A surface of lysines, acidic residues and small nonpolar patches poses a mixed problem: a binder must bury the patches while accommodating charges of both signs. Here that surface belongs to L-rhamnose mutarotase from a Christensenellaceae bacterium, and the design is a helical minibinder of 76 residues. Every structure and binding verdict below comes from computation, not experiment.

Target sequence: MKKRYCFVIEINEDQMEDYVALHKNPWPETLKGLKDAGADELVIYRYKNFSILFYECEDINKVYKLWGANETCPKWNERLKNAYKISPKIDGSGDVETLEKIFDLNQQLAGKLEPY

Starting binder: SEAEKLNKEFEKLEKELEAAAKKGDKKKADEVITKGKKVKKKLVEEIKKDPDVDVAPVQAFLSAQAKYEEAQAASQ

Structure prediction before any mutation:
């Protein structure tokens, strides 16, 4: 069943423009790797030096476990090694700390807000 | 478990790759990388069944592979 997740990464100020540029013109193999890992949707917004990632997928922890086993992952991480100031664990070593969902129109129309 | 066997294989493959790279043995390094691809396909199937599978060993191997491939490109 598809769920919705959101998390935030704070990007080092001197790296933010490179971070944005990379995500606007990303490696094709990163796109394929994330899709193969089960990311049904991933939309990223920038606010100041924050990257806001919105996922739709069955299980975000499974996505990052499968992505972590992709040969592109270490190359992508090396490319971005200086970018992250504050980030949840997205290396597959544990659960991804996501933001609390506090409103979901369709779930609440159906009678109950679910955590994802 | 199958995942634990595959993870031990990745630990072995990582050491073999590092040794081959240090000796400049490109043929051995390429053989290890090819075997790693086969083991990875099996591990991916285990991850699909059980998201608690430990991925640290495959990540370490893939990082060693990436460093090896980068070094090869730089030497050409």
């Amino acid at each position: 069943m598809k769920k919705r997740y959101c998390f935030v990464i704070e990007i080092n100020e001197d790296q933010m423009e490179d971070y944005v540029a990379l995500h606007k013109n990303p490696w094709p193999e990163t796109l394929k790797g994330l899709k193969d890992a089960g990311a049904d949707e991933l939309v990223i917004y920038r606010y100041k030096n924050f990257s806001i990632l919105f996922y739709e997928c069955e299980d975000i922890n499974k996505v990052y476990k499968l992505w972590g086993a992709n040969e592109t992952c270490p190359k992508w991480n090396e490319r971005l090694k200086n970018a992250y100031k504050i980030s949840p664990k997205i290396d597959g070593s544990g659960d991804v700390e996501t933001l609390e969902k506090i409103f979901d129109l369709n779930q609440q129309l159906a009678g109950k807000l679910e955590p994802y | 478990s199958e995942a634990e066997k595959l993870n031990k294989e990745f630990e072995k493959l990582e050491k073999e790759l590092e040794a081959a790279a240090k000796k400049g043995d490109k043929k051995k390094a390429d053989e290890v990388i090819t075997k790693g691809k086969k083991v990875k396909k099996k591990l991916v199937e285990e991850i699909k069944k059980d998201p608690d599978v430990d991925v640290a060993p495959v990540q370490a191997f893939l990082s060693a592979q990436a460093k090896y491939e980068e070094a090869q490109a730089a030497s050409q």

The binder approaches with helix 2, helix 3 and the loop between them. Each step alters the baseline, the best design so far. Target residues are labelled as such; all others are the binder's.

The first step changes G to A at position 36 and K to N at position 40, both in helix 2. G36 has no steady contact, and K40 only grazes target A69, N70 and E71. Predicted affinity is essentially unaltered, and the baseline stays. A36 remains out of contact, N40 hydrogen-bonds to the backbone of target A69, and Q65 gains a hydrogen bond to target E71. Such exposed bonds may barely repay the water they displace.

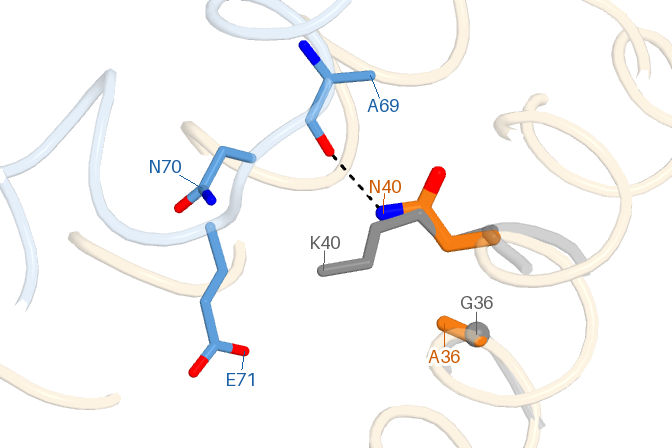
Positions 40 (K to N) and 36 (G to A) with target A69, N70 and E71, showing old side chains in gray, new ones in orange and target residues in blue. Only one of the repeated predictions is pictured each time, with dashes for its possible hydrogen bonds; the discussion ignores those that don't recur across predictions.

Next come I to L at position 47 in helix 2 and L to M at position 62 in helix 3. I47 rests on target L66, and L62 on target A69, E71 and P74. The computed result is weaker binding, so neither is kept. L47 adds target K65, but M62 trades target P74 for N70, and both A66 and E69 lose target K75. The far end of helix 3 may be less well seated.

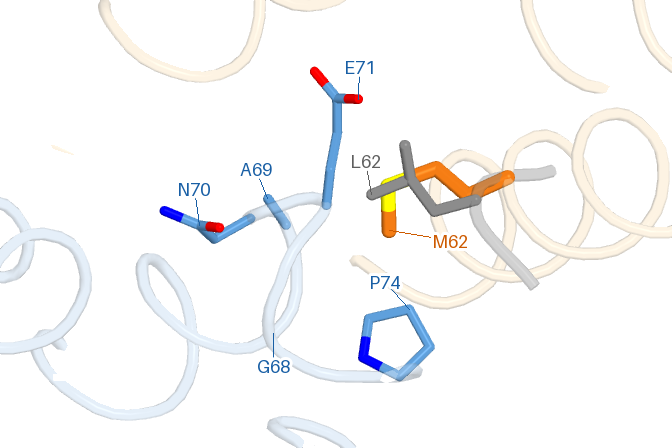
L to M at position 62, beside target A69, N70, E71 and P74.

The third step makes K to I at position 40, D to E at loop position 52 and V to P at position 58 in helix 3. K40 and D52 are peripheral, while V58 lies against target A69. Predicted affinity stays about level, and the baseline stands. P58 preserves that contact, I40 only skims target A69, and E52 sits near the like charge of target D59. New packing by V44, P51 and P57 perhaps offsets contacts lost by K48 and V55.

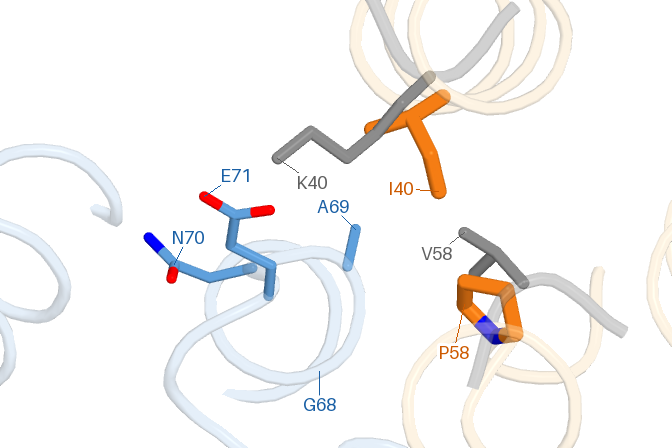
V to P at position 58 and K to I at position 40, with target G68 through E71.

Step four pairs V to W at position 58 with Q to T at position 59. V58 covers target A69; Q59 lies on target G68 and hydrogen-bonds to the backbone of target D91. Predicted affinity is severely compromised, and the pair is dropped. No reliable binding arrangement emerges. Tryptophan may be too bulky here, or threonine too short to reach the target backbone.

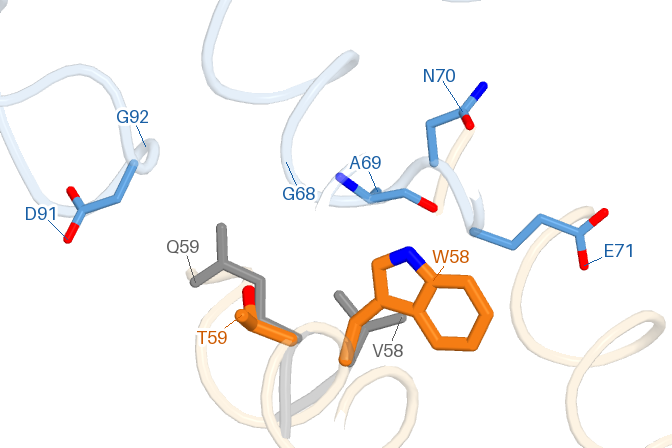
Q to T at position 59 and V to W at position 58, overlaid on the earlier pose near target G68, A69 and D91.

Step five tries Q to N at position 59 and L to K at position 62, altering the link to target D91 and the cover over target A69, E71 and P74. Binding is computed to be far weaker, leaving the baseline in place. The model cannot place this variant with confidence. Asparagine shortens the amide's reach, and lysine puts charge where leucine supplied nonpolar packing; either could matter.

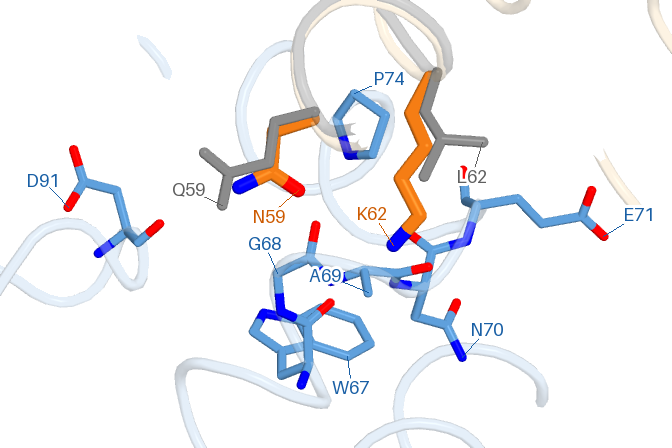
L to K at position 62 and Q to N at position 59, overlaid on the earlier pose near target A69, E71, P74 and D91.

In helix 2, step six changes I to V at position 47 and K to L at position 48. I47 contacts target L66, and K48 has a backbone hydrogen bond with target K62. Predicted affinity falls steeply, and both are discarded. The pose is uncertain. Valine may leave target L66 less covered, though the lysine's loss could equally be responsible.

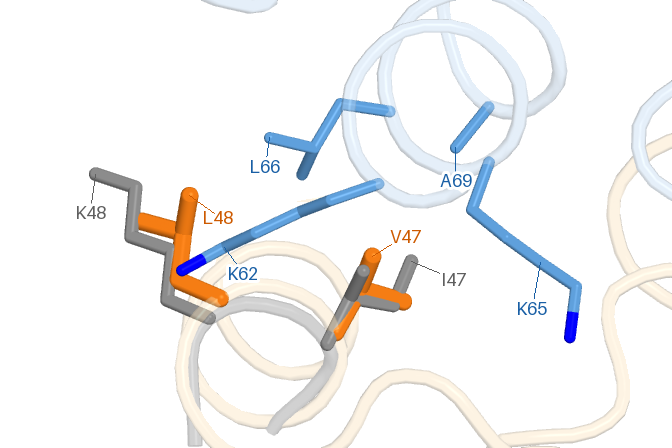
I to V at position 47 and K to L at position 48, overlaid on the earlier pose near target K62, K65 and L66.

Step seven introduces P to D at loop position 51 and V to I at position 55 in helix 3. P51 has a backbone hydrogen bond with target K65, and V55 touches target K65 and G92. Predicted affinity improves, and this becomes the baseline. D51 forms a salt bridge with target K62, despite the nearby negative charge of target D59, and I55 extends onto target G68. Glycine leaves a hollow that one extra carbon could fill, but either substitution may supply the gain.

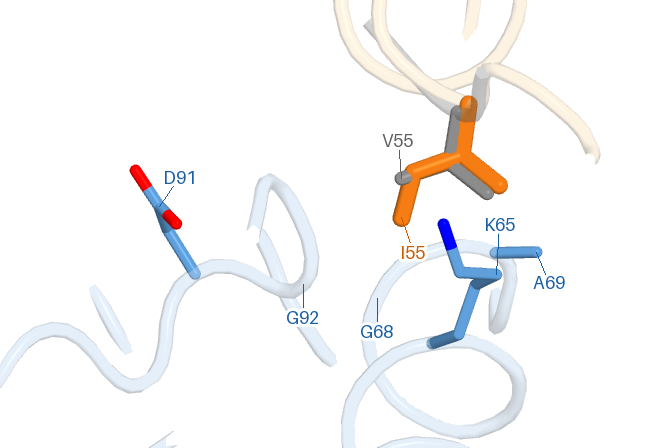
V to I at position 55, against target K65, G68 and G92.

Step eight makes I to L at position 55 and E to K at position 69, both in helix 3. I55 spans target K65, G68 and G92, while E69 pairs with target K75. The calculation gives much weaker binding, and neither survives. No dependable pose is found. Charge reversal would turn attraction to target K75 into repulsion, and leucine's different branching may also fit poorly.

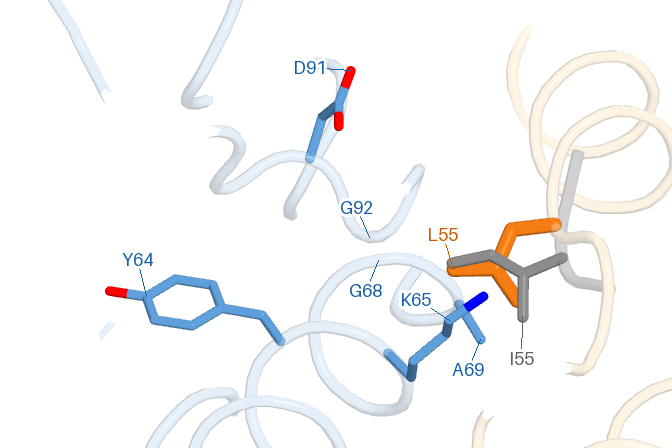
I to L at position 55, with target K65, G68 and G92.

Step nine combines K to Y at position 48, the residue bonded to target K62, with I to V at position 55, the one over target K65, G68 and G92. Predicted affinity is sharply down, so the baseline holds. Y48 leans on target L66, while V55 no longer reaches target G68. This fits a role for isoleucine's extra carbon, although the tyrosine could share the cost.

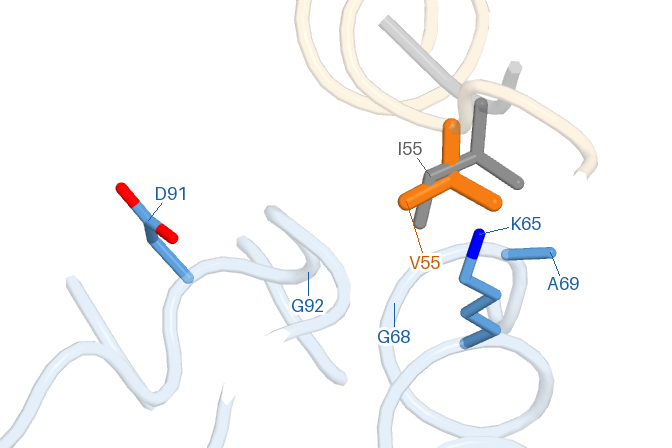
I to V at position 55, near target K65, G68 and G92.

Step ten changes V to F at position 58 and S to V at position 63 in helix 3. V58 sits on target A69, and S63 just brushes target P74. Predicted affinity is badly compromised, and the pair is set aside. The complex has no trustworthy arrangement. A second failure involving an aromatic at position 58, where proline was tolerated, suggests limited room.

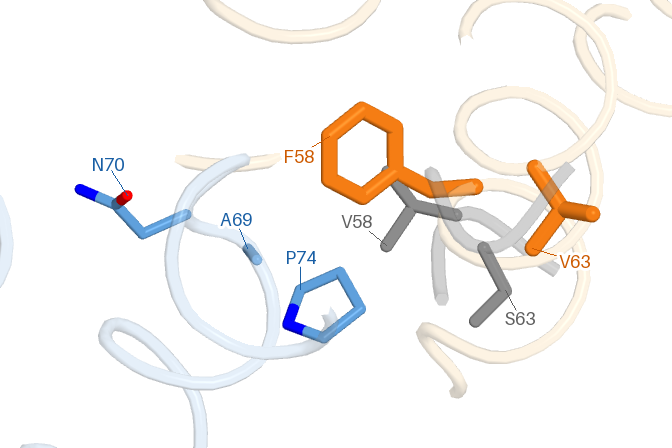
V to F at position 58 and S to V at position 63, with target A69, N70 and P74.

Step eleven makes D to N at position 30, K to R at position 40 and L to F at position 62. D30, in helix 2, is away from the interface. In this baseline K40 pairs with target E71, and L62 covers target A69, N70 and E71. Binding is computed to be tighter, and all three carry forward. N30 stays out of contact, R40 hydrogen-bonds to the backbone of target A69, and F62 also reaches target P74. K37 takes over the salt bridge with target E71, Q65 hydrogen-bonds to that glutamate, and V44 meets target L66. The broad ring plausibly helps, but its share cannot be separated.

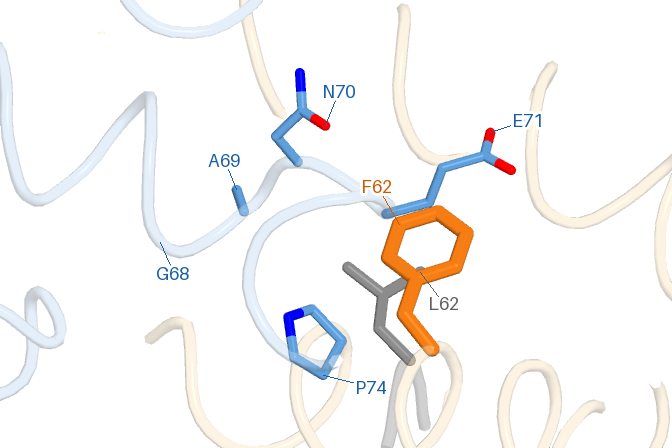
L to F at position 62, over target A69, N70, E71 and P74.

Step twelve brings E to Y at position 14 in helix 1 and A to L at position 66 in helix 3. E14 makes no steady contact; A66 touches target K75. Predicted affinity rises, giving a new baseline. Y14 remains off the interface, while L66 spans target P74 and K75, probably burying the proline ring and the lysine's hydrocarbon stem. R40 also settles onto target N70 and K48 onto target L66, and E69 no longer crowds target E71.

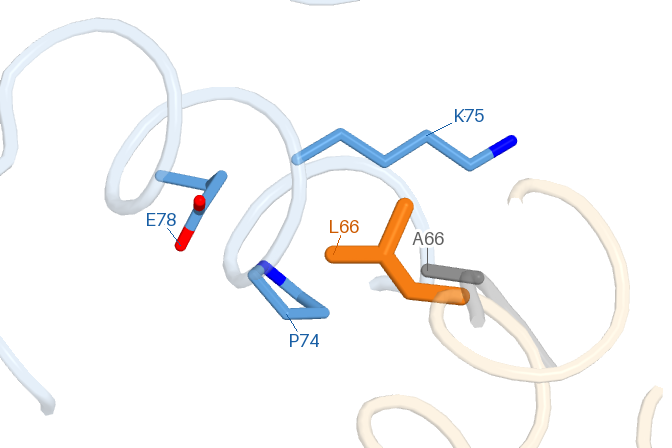
A to L at position 66, beside target P74, K75 and E78.

Step thirteen tries V to W at loop position 53 and V to T at position 58. V53 has a backbone hydrogen bond with target K65, and V58 contacts target A69. Predicted affinity is greatly reduced, and neither is retained. The binder's placement is unresolved. Tryptophan could distort the loop, or threonine could bury an unsatisfied hydroxyl.

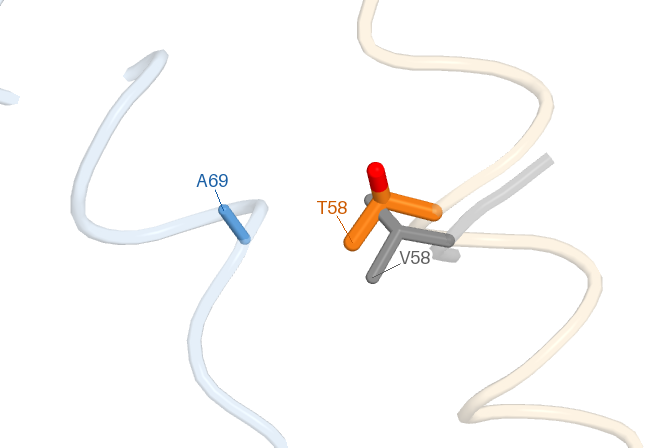
V to T at position 58, next to target A69.

Step fourteen makes V to W at position 44, K to H at position 48 and Q to Y at position 65. V44 and K48 both meet target L66, and Q65 hydrogen-bonds to target E71. Computed binding is far weaker, so the baseline remains. No convincing pose results. The new rings may overcrowd the interface, particularly around target L66.

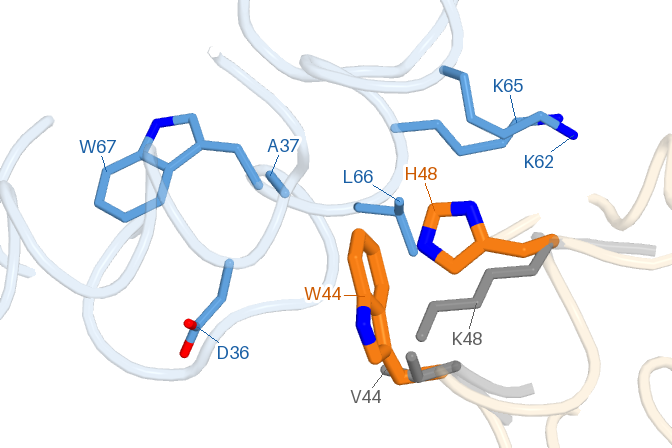
V to W at position 44 and K to H at position 48, overlaid on the earlier pose near target K62, K65 and L66.

Step fifteen changes D to Y at position 52 and I to W at position 55. D52 scarcely reaches target K65, whereas I55 lies across target K65, G68 and G92. Predicted affinity drops heavily, and both are rejected. With no reliable pose, the cause is uncertain, but tryptophan probably exceeds the space that isoleucine fills.

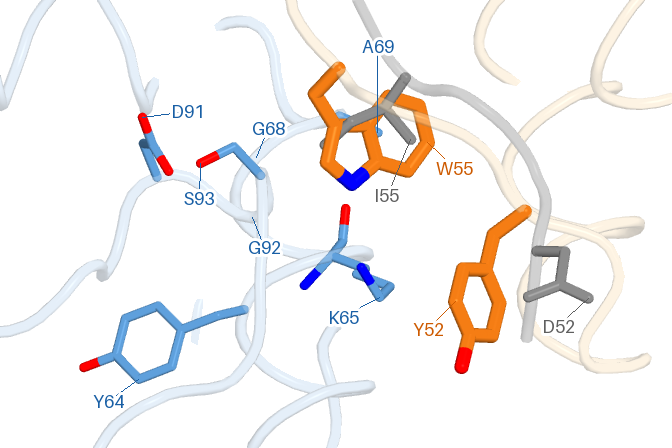
I to W at position 55 and D to Y at position 52, with target K65, G68 and G92.

Step sixteen makes K to Q at position 48, D to L at loop position 50 and F to M at position 62. K48 contacts target L66, D50 grazes target K62, and F62 covers target A69, N70 and E71. Predicted affinity is strongly compromised, and the baseline is unchanged. All three keep those contacts and M62 adds target P74, but K37 loses its salt bridge, V44 leaves target L66, and R40 moves from target N70 to E71. A looser helix 2 is possible, though the contacts hardly explain so large a fall.

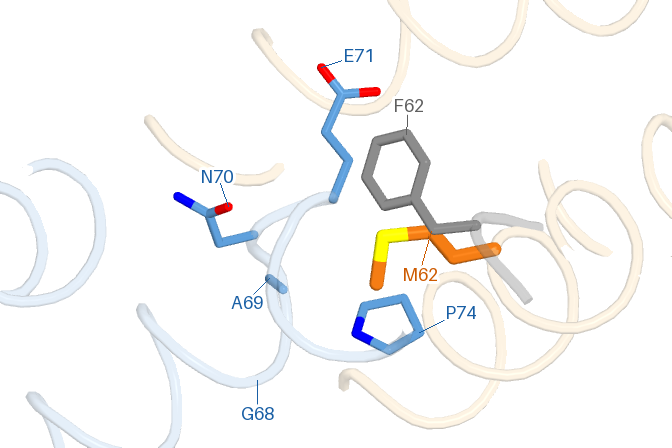
F to M at position 62, near target A69, N70, E71 and P74.

Step seventeen changes I to M at position 47 and K to F at position 48. Both old residues contact target L66; I47 now also rests on target K65 and has a backbone hydrogen bond with target K62. Computed binding is much weaker, and the pair is dropped. The binder shifts, neither new residue holds a steady contact, and K37 and V44 lose their partners. The original pair seems to help locate helix 2.

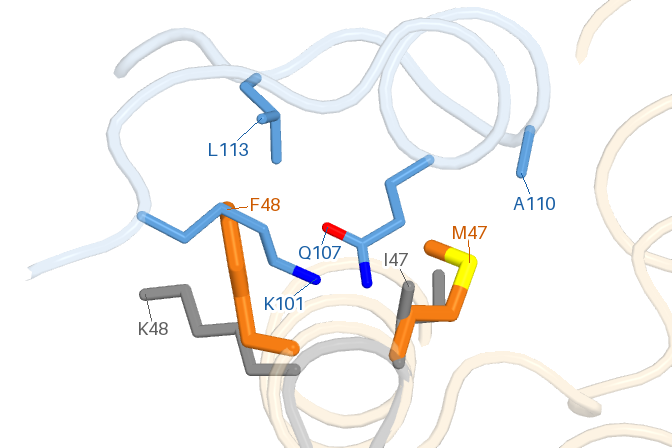
I to M at position 47 and K to F at position 48, with the old binder overlaid on the new pose near target K101, Q107, A110 and L113.

Step eighteen makes V to D at position 53 and I to Q at position 55, both residues that engage target K65. Predicted affinity is far lower, and neither is adopted. The model finds no secure pose. Polar replacements may disturb the loop and forfeit nonpolar packing over target G68 and G92.

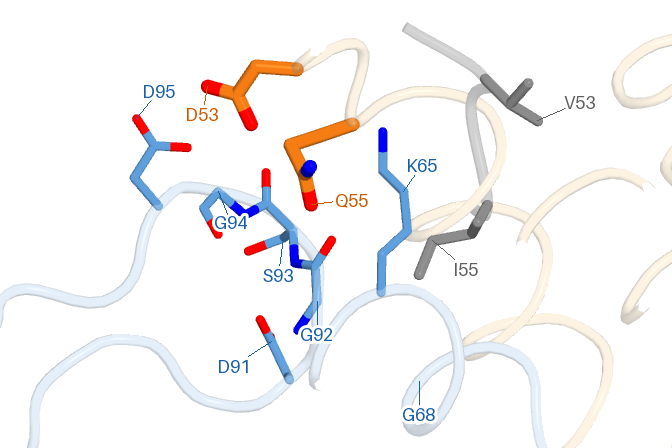
I to Q at position 55 and V to D at position 53, overlaid on the earlier pose near target K65, G68, D91 and G92.

The best design is the baseline from step twelve, carrying Y14, N30, R40, D51, I55, F62 and L66. Its modelled interface is confident, and it is predicted to bind far better than the start.

Final binder: SEAEKLNKEFEKLYKELEAAAKKGDKKKANEVITKGKKVRKKLVEEIKKDDDVDIAPVQAFFSAQLKYEEAQAASQ

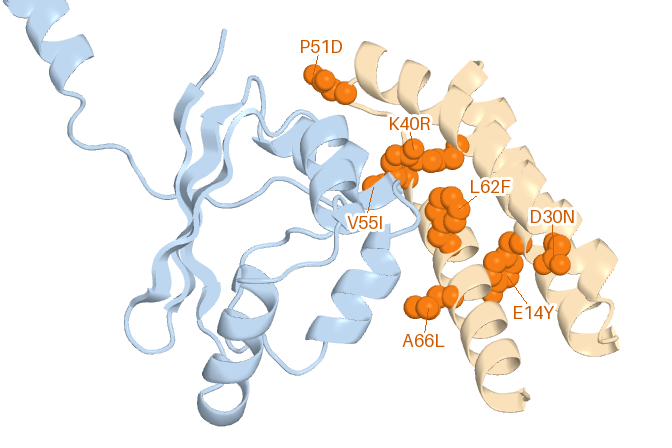
The final complex, with the target pale blue, the binder pale orange and side chains that differ from the start as orange spheres.

For this target, the predictions favor a closely fitted nonpolar core: V44 and I47 on target L66, isoleucine at 55 over target G68 and G92, a compact residue at 58 on target A69, phenylalanine at 62 across target A69 through E71, and leucine at 66 on target P74 and K75. Around it they favor complementary polar groups, with D51 and E69 facing target K62 and K75, K37 and Q65 facing target E71, and R40 and Q59 reaching the target backbone.

They argue for keeping K48 and V53, and against aromatics at 55 or 58, polar residues at 55, methionine or lysine at 62, and positive charge at 69. Because every step changes several residues, these preferences are inferences from combinations.